# A nanobody against a GYD domain-containing protein

One leucine stood out on the target, a GYD domain-containing protein from *Syntrophorhabdus aromaticivorans*: it sat on a strand, with several nanobody side chains gathered around it. All structures and effects here were computed, with predicted interfaces compared and nothing measured.

Target sequence: MPIYIMISTLTDEGRKTLKKHPDRIEEVNREIENMGAKVLAQYAVLGQYDFINILDAPNNEAIAKISIELGSRGTIQIVTLPAIPVDEFIEKWGT

Starting nanobody: DVQLVESGGGLVQAGGSLGLSCAASGTTLTAVYMGWYRQAPGKQREMVATSLKNGMLTYADSAKGRFTISRDNAKNTVYLQMNSLKPEDTAVYYCNYIYQTKSLRFRDYWGQGTQVTVSS

Predicted complex (target, then binder):
Amino acid sequence: MPIYIMISTLTDEGRKTLKKHPDRIEEVNREIENMGAKVLAQYAVLGQYDFINILDAPNNEAIAKISIELGSRGTIQIVTLPAIPVDEFIEKWGT
Amino acid sequence: DVQLVESGGGLVQAGGSLGLSCAASGTTLTAVYMGWYRQAPGKQREMVATSLKNGMLTYADSAKGRFTISRDNAKNTVYLQMNSLKPEDTAVYYCNYIYQTKSLRFRDYWGQGTQVTVSS
Repeated sequence: MPIYIMISTLTDEGRKTLKKHPDRIEEVNREIENMGAKVLAQYAVLGQYDFINILDAPNNEAIAKISIELGSRGTIQIVTLPAIPVDEFIEKWGT
Repeated sequence: DVQLVESGGGLVQAGGSLGLSCAASGTTLTAVYMGWYRQAPGKQREMVATSLKNGMLTYADSAKGRFTISRDNAKNTVYLQMNSLKPEDTAVYYCNYIYQTKSLRFRDYWGQGTQVTVSS
């Protein structure tokens, strides 16, 4: 199943929202699930990014819809990396 | 190989309760994701509740306040307590487990489903 690394940065509006409503993280997870992806792991991170999510999604189009839907709210900016497990990458290269 | 077996389905009157369970066998790994899904006739399969290994829970709007997901990692088992059942909860309920087998490598498994029927 395709794996995606979704990296997000809170905007000023996103920080205000999260401070008032920290349960918004669960609500976003529900919305991601409703759009056909699964949240497999989440980290609040320190540095230039704020969250990393590991997603299972069927294809790039599903991820694009999720990114537009979440990003259009003005609370986060999203960078998503399609990911290949390293052992799968090595296996294909070694043939 | 990992096998998932759901149990606890059946017929119940509206307003009643049912407890579902799903046990995994064939692995010593703990699932990073355990979820309950349901599919009513003529409808798409939908998420009901999910539980991450780190304790994060997610519920569908239709389940929130009435259903409770829980997990027992030692038994590789996920539970769904369904209270205040309505006829629109009638569906086949499926469990879904995802295991991390290596770095970013994940394998997903589905049970065969258990029927829940809520009479009016």

Numbering runs sequentially along each chain, without an antibody scheme. The leucine was target L40, touched by binder Y33, L52, I98 and F106. CDR2 lay along the target helix bearing E26, N29 and R30, while CDR3 reached toward target P85 and D87. Every swap was made in the binder, on the best design so far, called the parent.

## Y59V + L104F

Y59 in CDR2 grazed target E26 and R30, and L104 in CDR3 lay loosely near target I3, I5, I54 and P85. The mutant ranked about level with the parent, which was retained. V59 stayed peripheral, and although F104 settled against target I54, the pair brought no net benefit.

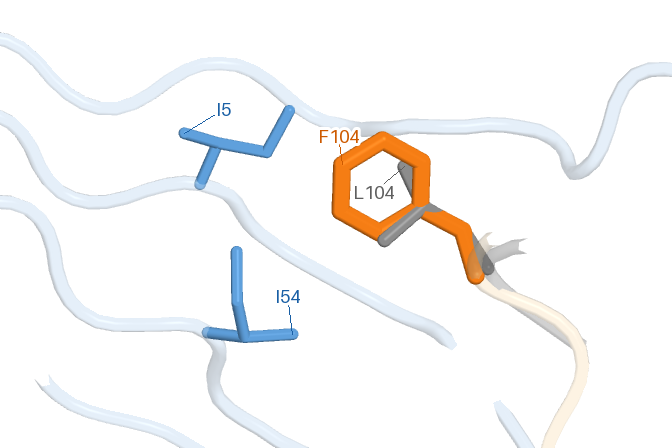
L104F beside target I5 and I54, with the old side chain gray, the new one orange and target residues blue. Dashes in these pictures mark polar contacts in a single prediction; the text counts only contacts that most of the models share.

## L57V + Y59R

Both CDR2 residues skimmed target E26, and Y59 also brushed target R30. Predicted binding was stronger, making this mutant the parent. R59 formed a salt bridge with target E26 and backbone hydrogen bonding with E26 and R30, while V57 remained marginal. The charge pairing was the likely source of the gain, though neither swap was tested alone.

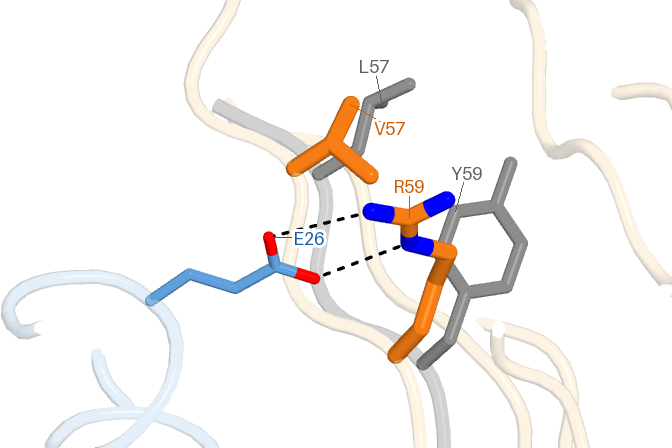
Y59R and L57V near target E26.

## T30I

Binder T30, in CDR1, had no lasting contact with the target. Predicted binding was essentially unchanged, and the swap was dropped. I30 made no steady contact either. Elsewhere, binder N54 gained a hydrogen bond to the target Q42 backbone, while binder R105 and F106 lost contact with target E88 and I54, respectively.

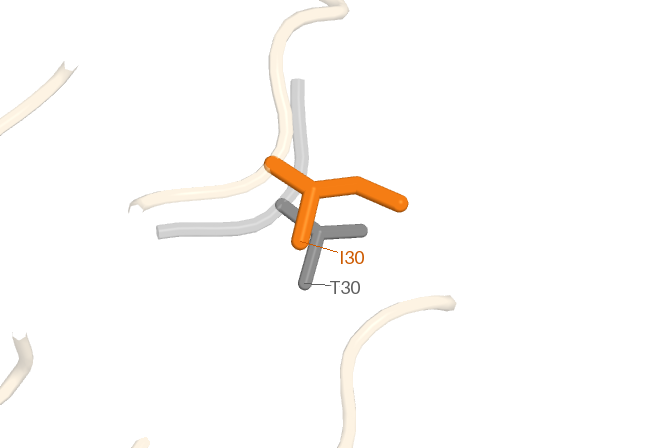
T30I, with no target residue close enough to draw.

## T58K

T58 in CDR2 nestled against target E26, N29 and R30. The mutant ranked far worse and was discarded. No reliable binding arrangement emerged. A long lysine probably could not fit where threonine met the helix, and its charge may have been unwelcome beside target R30.

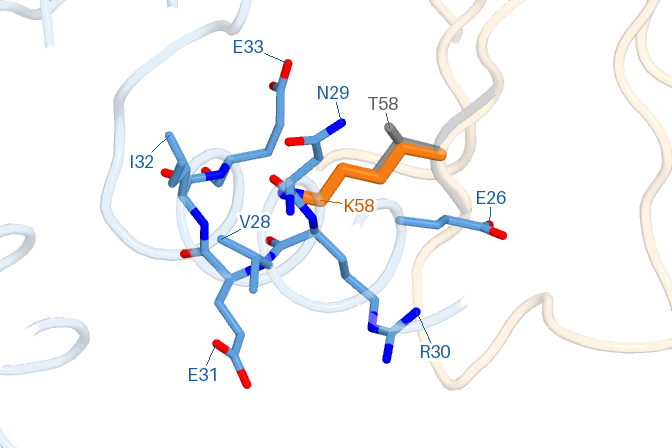
T58K laid onto the parent's pose, beside the target stretch from E26 to E33.

## S103P

S103 in CDR3 rested against target D87 and hydrogen-bonded to it. The swap was predicted to strengthen binding and was carried forward. P103 gave up that bond and only brushed target P85, but binder K102 gained a salt bridge to target D87 and binder L104 met target I54. Binder R105 lost its packing against D87. Proline restricts the backbone, so it may have held the loop in a shape that suited its neighbours.

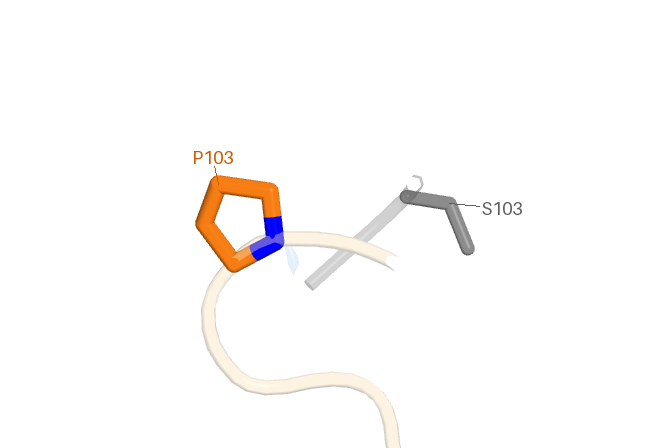
S103P with the old binder laid onto the new pose and no target residue near enough to draw.

## I98V

I98 in CDR3 leaned on target L40. This mutant ranked better and became the parent. V98 kept the same hydrophobic contact with one carbon fewer. It may have fitted more comfortably, but the contacts did not explain the gain.

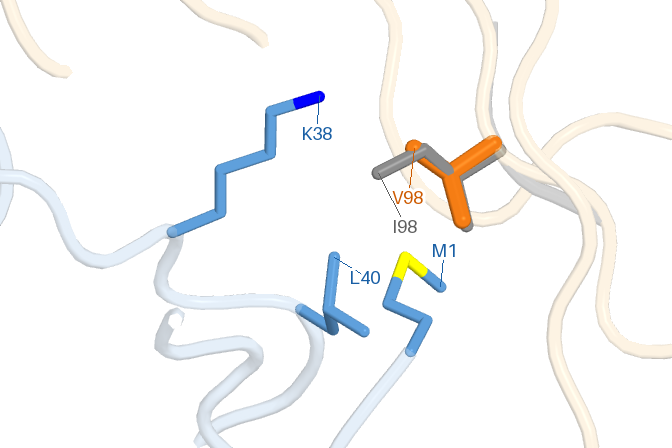
I98V among target M1, K38 and L40.

## V57F + L104R

V57 lay at the fringe of target E26, and L104 sat against target I54. Predicted binding was much weaker, so the parent stood. F57 pressed against target E26, R104 made a backbone hydrogen bond with target D87, and binder R105 paired with target E91. However, binder M56 lost E26, and binder K102 and R105 lost their salt bridges to D87. A charge at a hydrophobic contact may have displaced CDR3, though the phenylalanine could also have contributed.

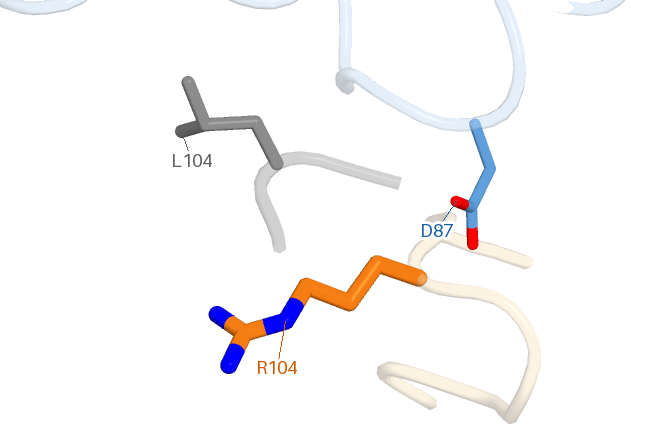
L104R near target D87, with the old binder laid onto the new pose.

## V57I

V57 had only glancing contact with target E26. The ranking hardly moved, and the parent kept valine. I57 was just as peripheral, so its extra carbon apparently found little to touch.

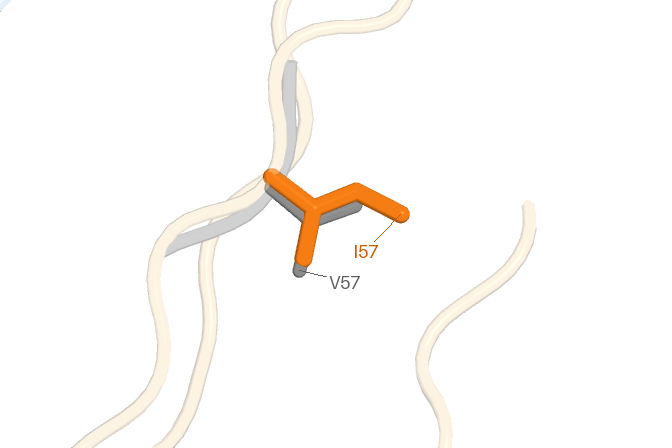
V57I, with no target residue within drawing range.

## L52Y + N96D

L52 in CDR2 lay against target L40, and N96 in CDR3 hydrogen-bonded to target K38. The pair was predicted to weaken binding greatly and was rejected. The model could not place the nanobody with confidence. Tyrosine may have crowded the strand, or aspartate may have been costly to bury even near a lysine; the effects could not be separated.

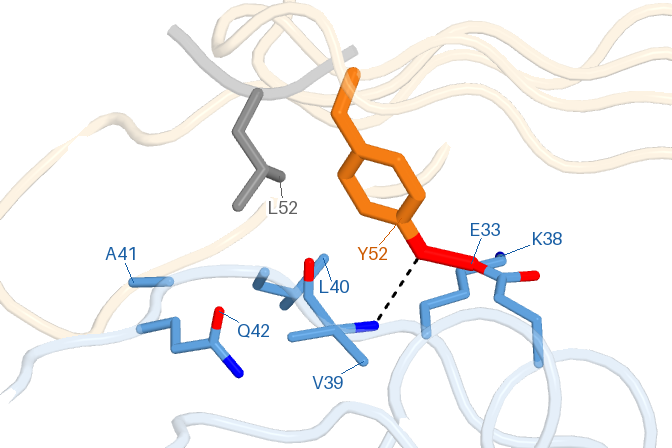
L52Y near target E33 and the strand from K38 to Q42.

## T30I

Binder T30, still without a steady target partner, was swapped again on the current parent. The mutant ranked about the same and was set aside. I30 again found no partner. New contacts from binder L52 to target V39 and from binder N54 to the target Q42 backbone brought no clear advantage.

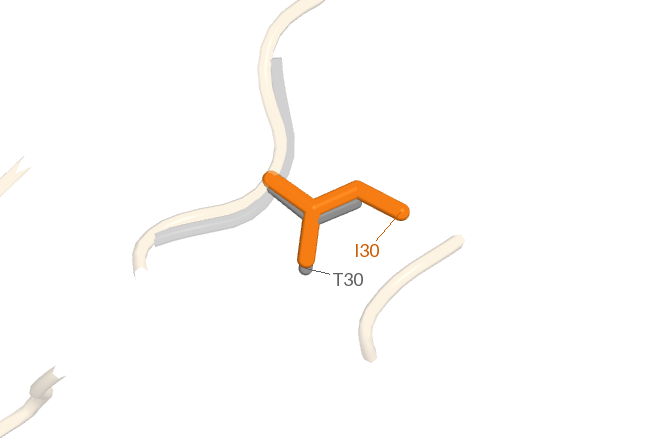
T30I on this parent, with no target residue close enough to show.

## L29S + M34V + N54S + V57I

Binder L29 and M34 in CDR1 made no persistent target contact, while N54 and V57 in CDR2 grazed target Q42 and E26, respectively. Predicted binding was stronger, and all four swaps entered the parent. S29, V34 and S54 had no steady partners, and I57 stayed marginal. Farther away, binder K102 gained packing against target P85 and E88 and a salt bridge to E88, while binder L104 left target I54 and binder R105 lost its bridge to target D87. The benefit was probably indirect and could not be assigned to one swap, although V57I alone had been neutral.

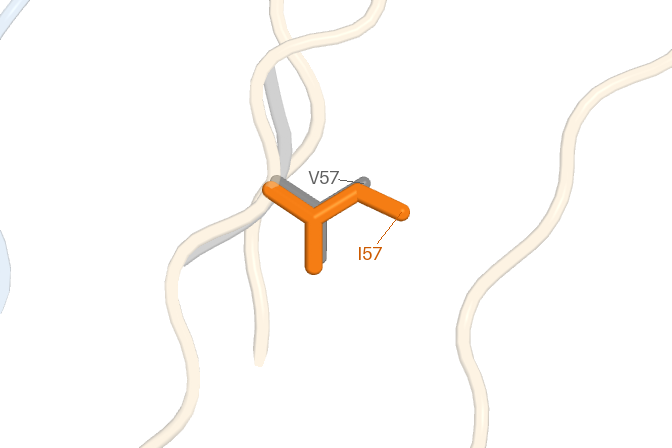
V57I, one of the four swaps, with no target residue near enough to draw.

## D108I

D108 in CDR3 formed a salt bridge with target K38. The mutant ranked worse and was not kept. I108 touched K38 but could not pair with its charge, a likely reason for the decline. Binder Y37 gained a hydrogen bond to K38 and binder L104 regained target I54, but binder K102 lost its hold on target P85 and E88.

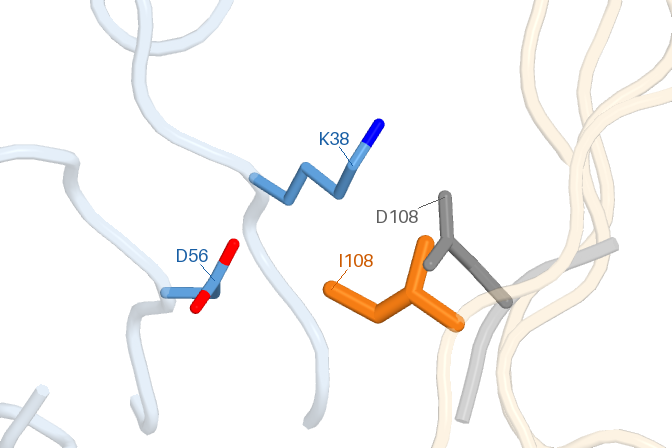
D108I beside target K38 and D56.

## M56I + K102H + R105W + F106V

Binder M56 touched target I25 and E26. In CDR3, K102 bridged to target D87 and E88, R105 bridged to E88, and both lay against target P85; F106 covered target I3, L40 and I54. Predicted binding was far weaker, and the parent stayed. No dependable complex was modelled. Removing positive charges near an acidic patch while shrinking a hydrophobic anchor plausibly cost too much, but no single swap could be blamed.

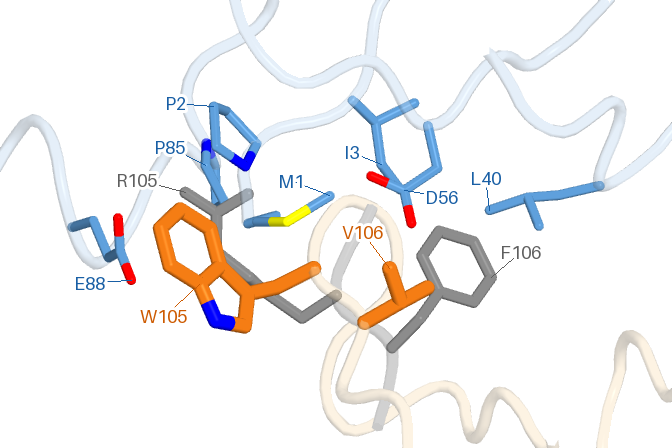
R105W and F106V near target residues including I3, L40, P85 and E88.

## V32T + Y33I + I57T + D108A

Binder Y33, in CDR1, hydrogen-bonded to target E33 and lay across E33, K38, V39 and L40. Binder D108 paired with target K38, while V32 and I57 merely skimmed target L40 and E26, respectively. This combination ranked much worse and was abandoned. Its binding position was uncertain. Losing the tyrosine's ring and hydroxyl along with the aspartate's charge seemed the likeliest cause.

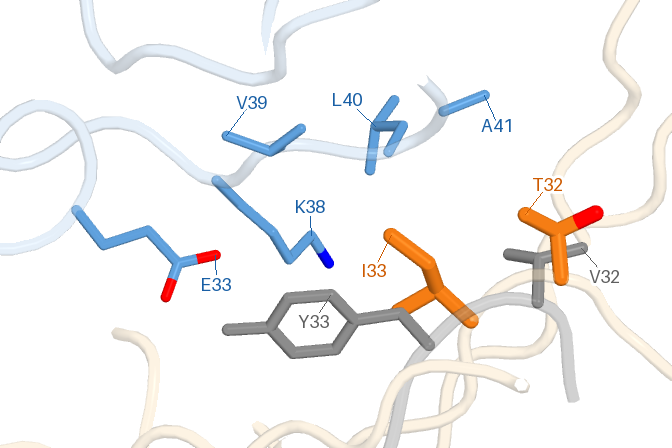
Y33I and V32T facing target E33, K38, V39, L40 and A41.

## L104N

L104 now sat on target I3, A83 and P85. The swap was predicted to weaken binding, so leucine remained. N104 retained only P85, suggesting that a polar amide suited this nonpolar patch poorly. Binder R105 regained its bridge to target D87, but binder L52 lost target A41 and binder K102 lost its packing against target P85 and E88.

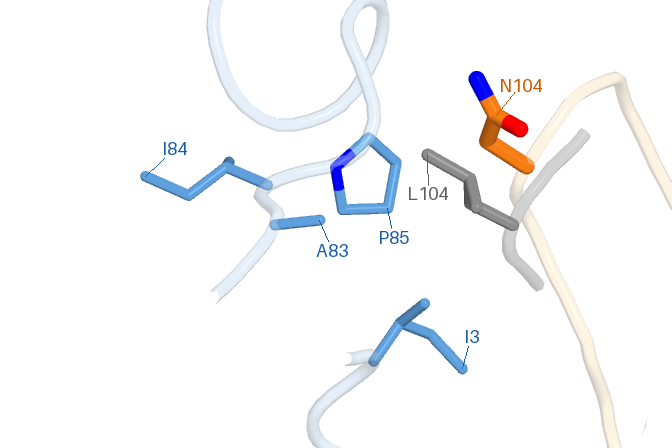
L104N beside target I3, A83, I84 and P85.

## I57Y

I57 made only slight contact with target E26. The mutant ranked below the parent and was dropped. Y57 was no more engaged, and binder R59 lost its salt bridge to E26. The bulky ring may have disturbed that nearby pairing.

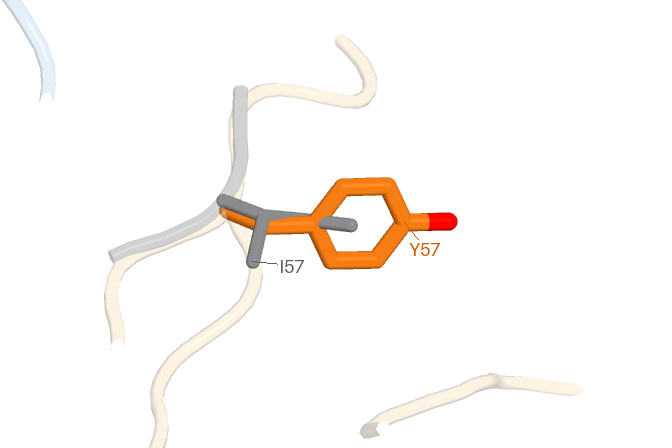
I57Y, with no target residue close enough to appear.

## Y33S + P103E + F106W + D108P

Binder Y33 spanned target E33 and the K38–L40 strand, P103 brushed target P85, F106 covered target I3, L40 and I54, and D108 paired with target K38. Predicted binding was much weaker, and the swaps were rejected. The prediction settled on no trustworthy arrangement. Lost tyrosine and aspartate contacts, a larger ring, or a negative charge near target D87 and E88 could each have contributed.

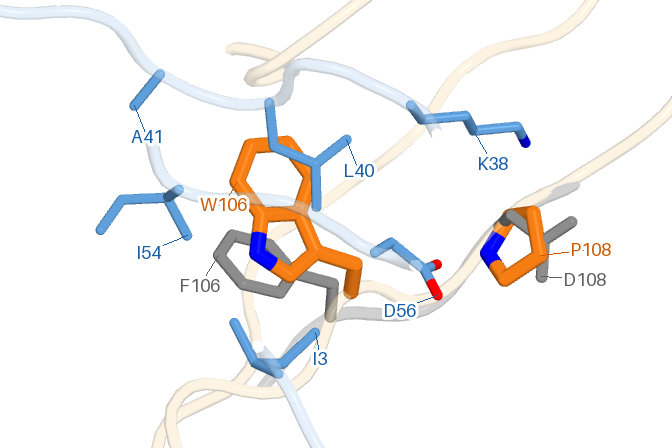
F106W and D108P laid onto the parent's pose, near target residues including I3, K38, L40 and I54.

## The best design and what the target wants

The best design came from the L29S + M34V + N54S + V57I mutant. It ranked far better than the start and had a confidently predicted interface. Relative to the start, it carried L29S + M34V + N54S + L57I + Y59R + I98V + S103P.

Final nanobody: DVQLVESGGGLVQAGGSLGLSCAASGTTSTAVYVGWYRQAPGKQREMVATSLKSGMITRADSAKGRFTISRDNAKNTVYLQMNSLKPEDTAVYYCNYVYQTKPLRFRDYWGQGTQVTVSS

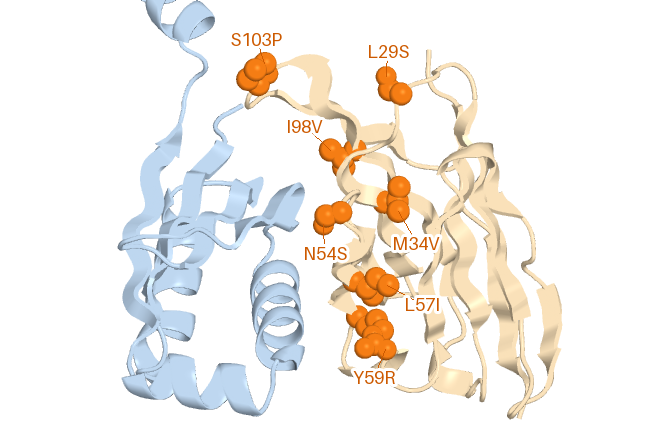
The final complex, with the target pale blue, the binder pale orange and side chains that differ from the start as orange spheres.

The predictions favored a hydrophobic centre with matched charges around it. Binder Y33, L52, V98 and F106 covered target L40, with the tyrosine also hydrogen-bonding to target E33. Of these, only position 98 was varied alone, and there valine outranked isoleucine. Along the target helix, the favored design had a compact threonine at binder position 58 and an arginine at 59 paired with target E26, supported by binder M56 against target I25 and binder D61 paired with target R30.

In CDR3, the predictions favored proline at 103, a nonpolar residue at 104, positive K102 and R105 facing target D87 and E88, and negative D108 opposite target K38, to which binder N96 also hydrogen-bonded. They disfavored lysine at 58, aromatic bulk at 57, polar or charged side chains at 104, and removal of the charge at 108. Combinations that replaced Y33, L52 or F106 all ranked far worse, although no swap among them was isolated.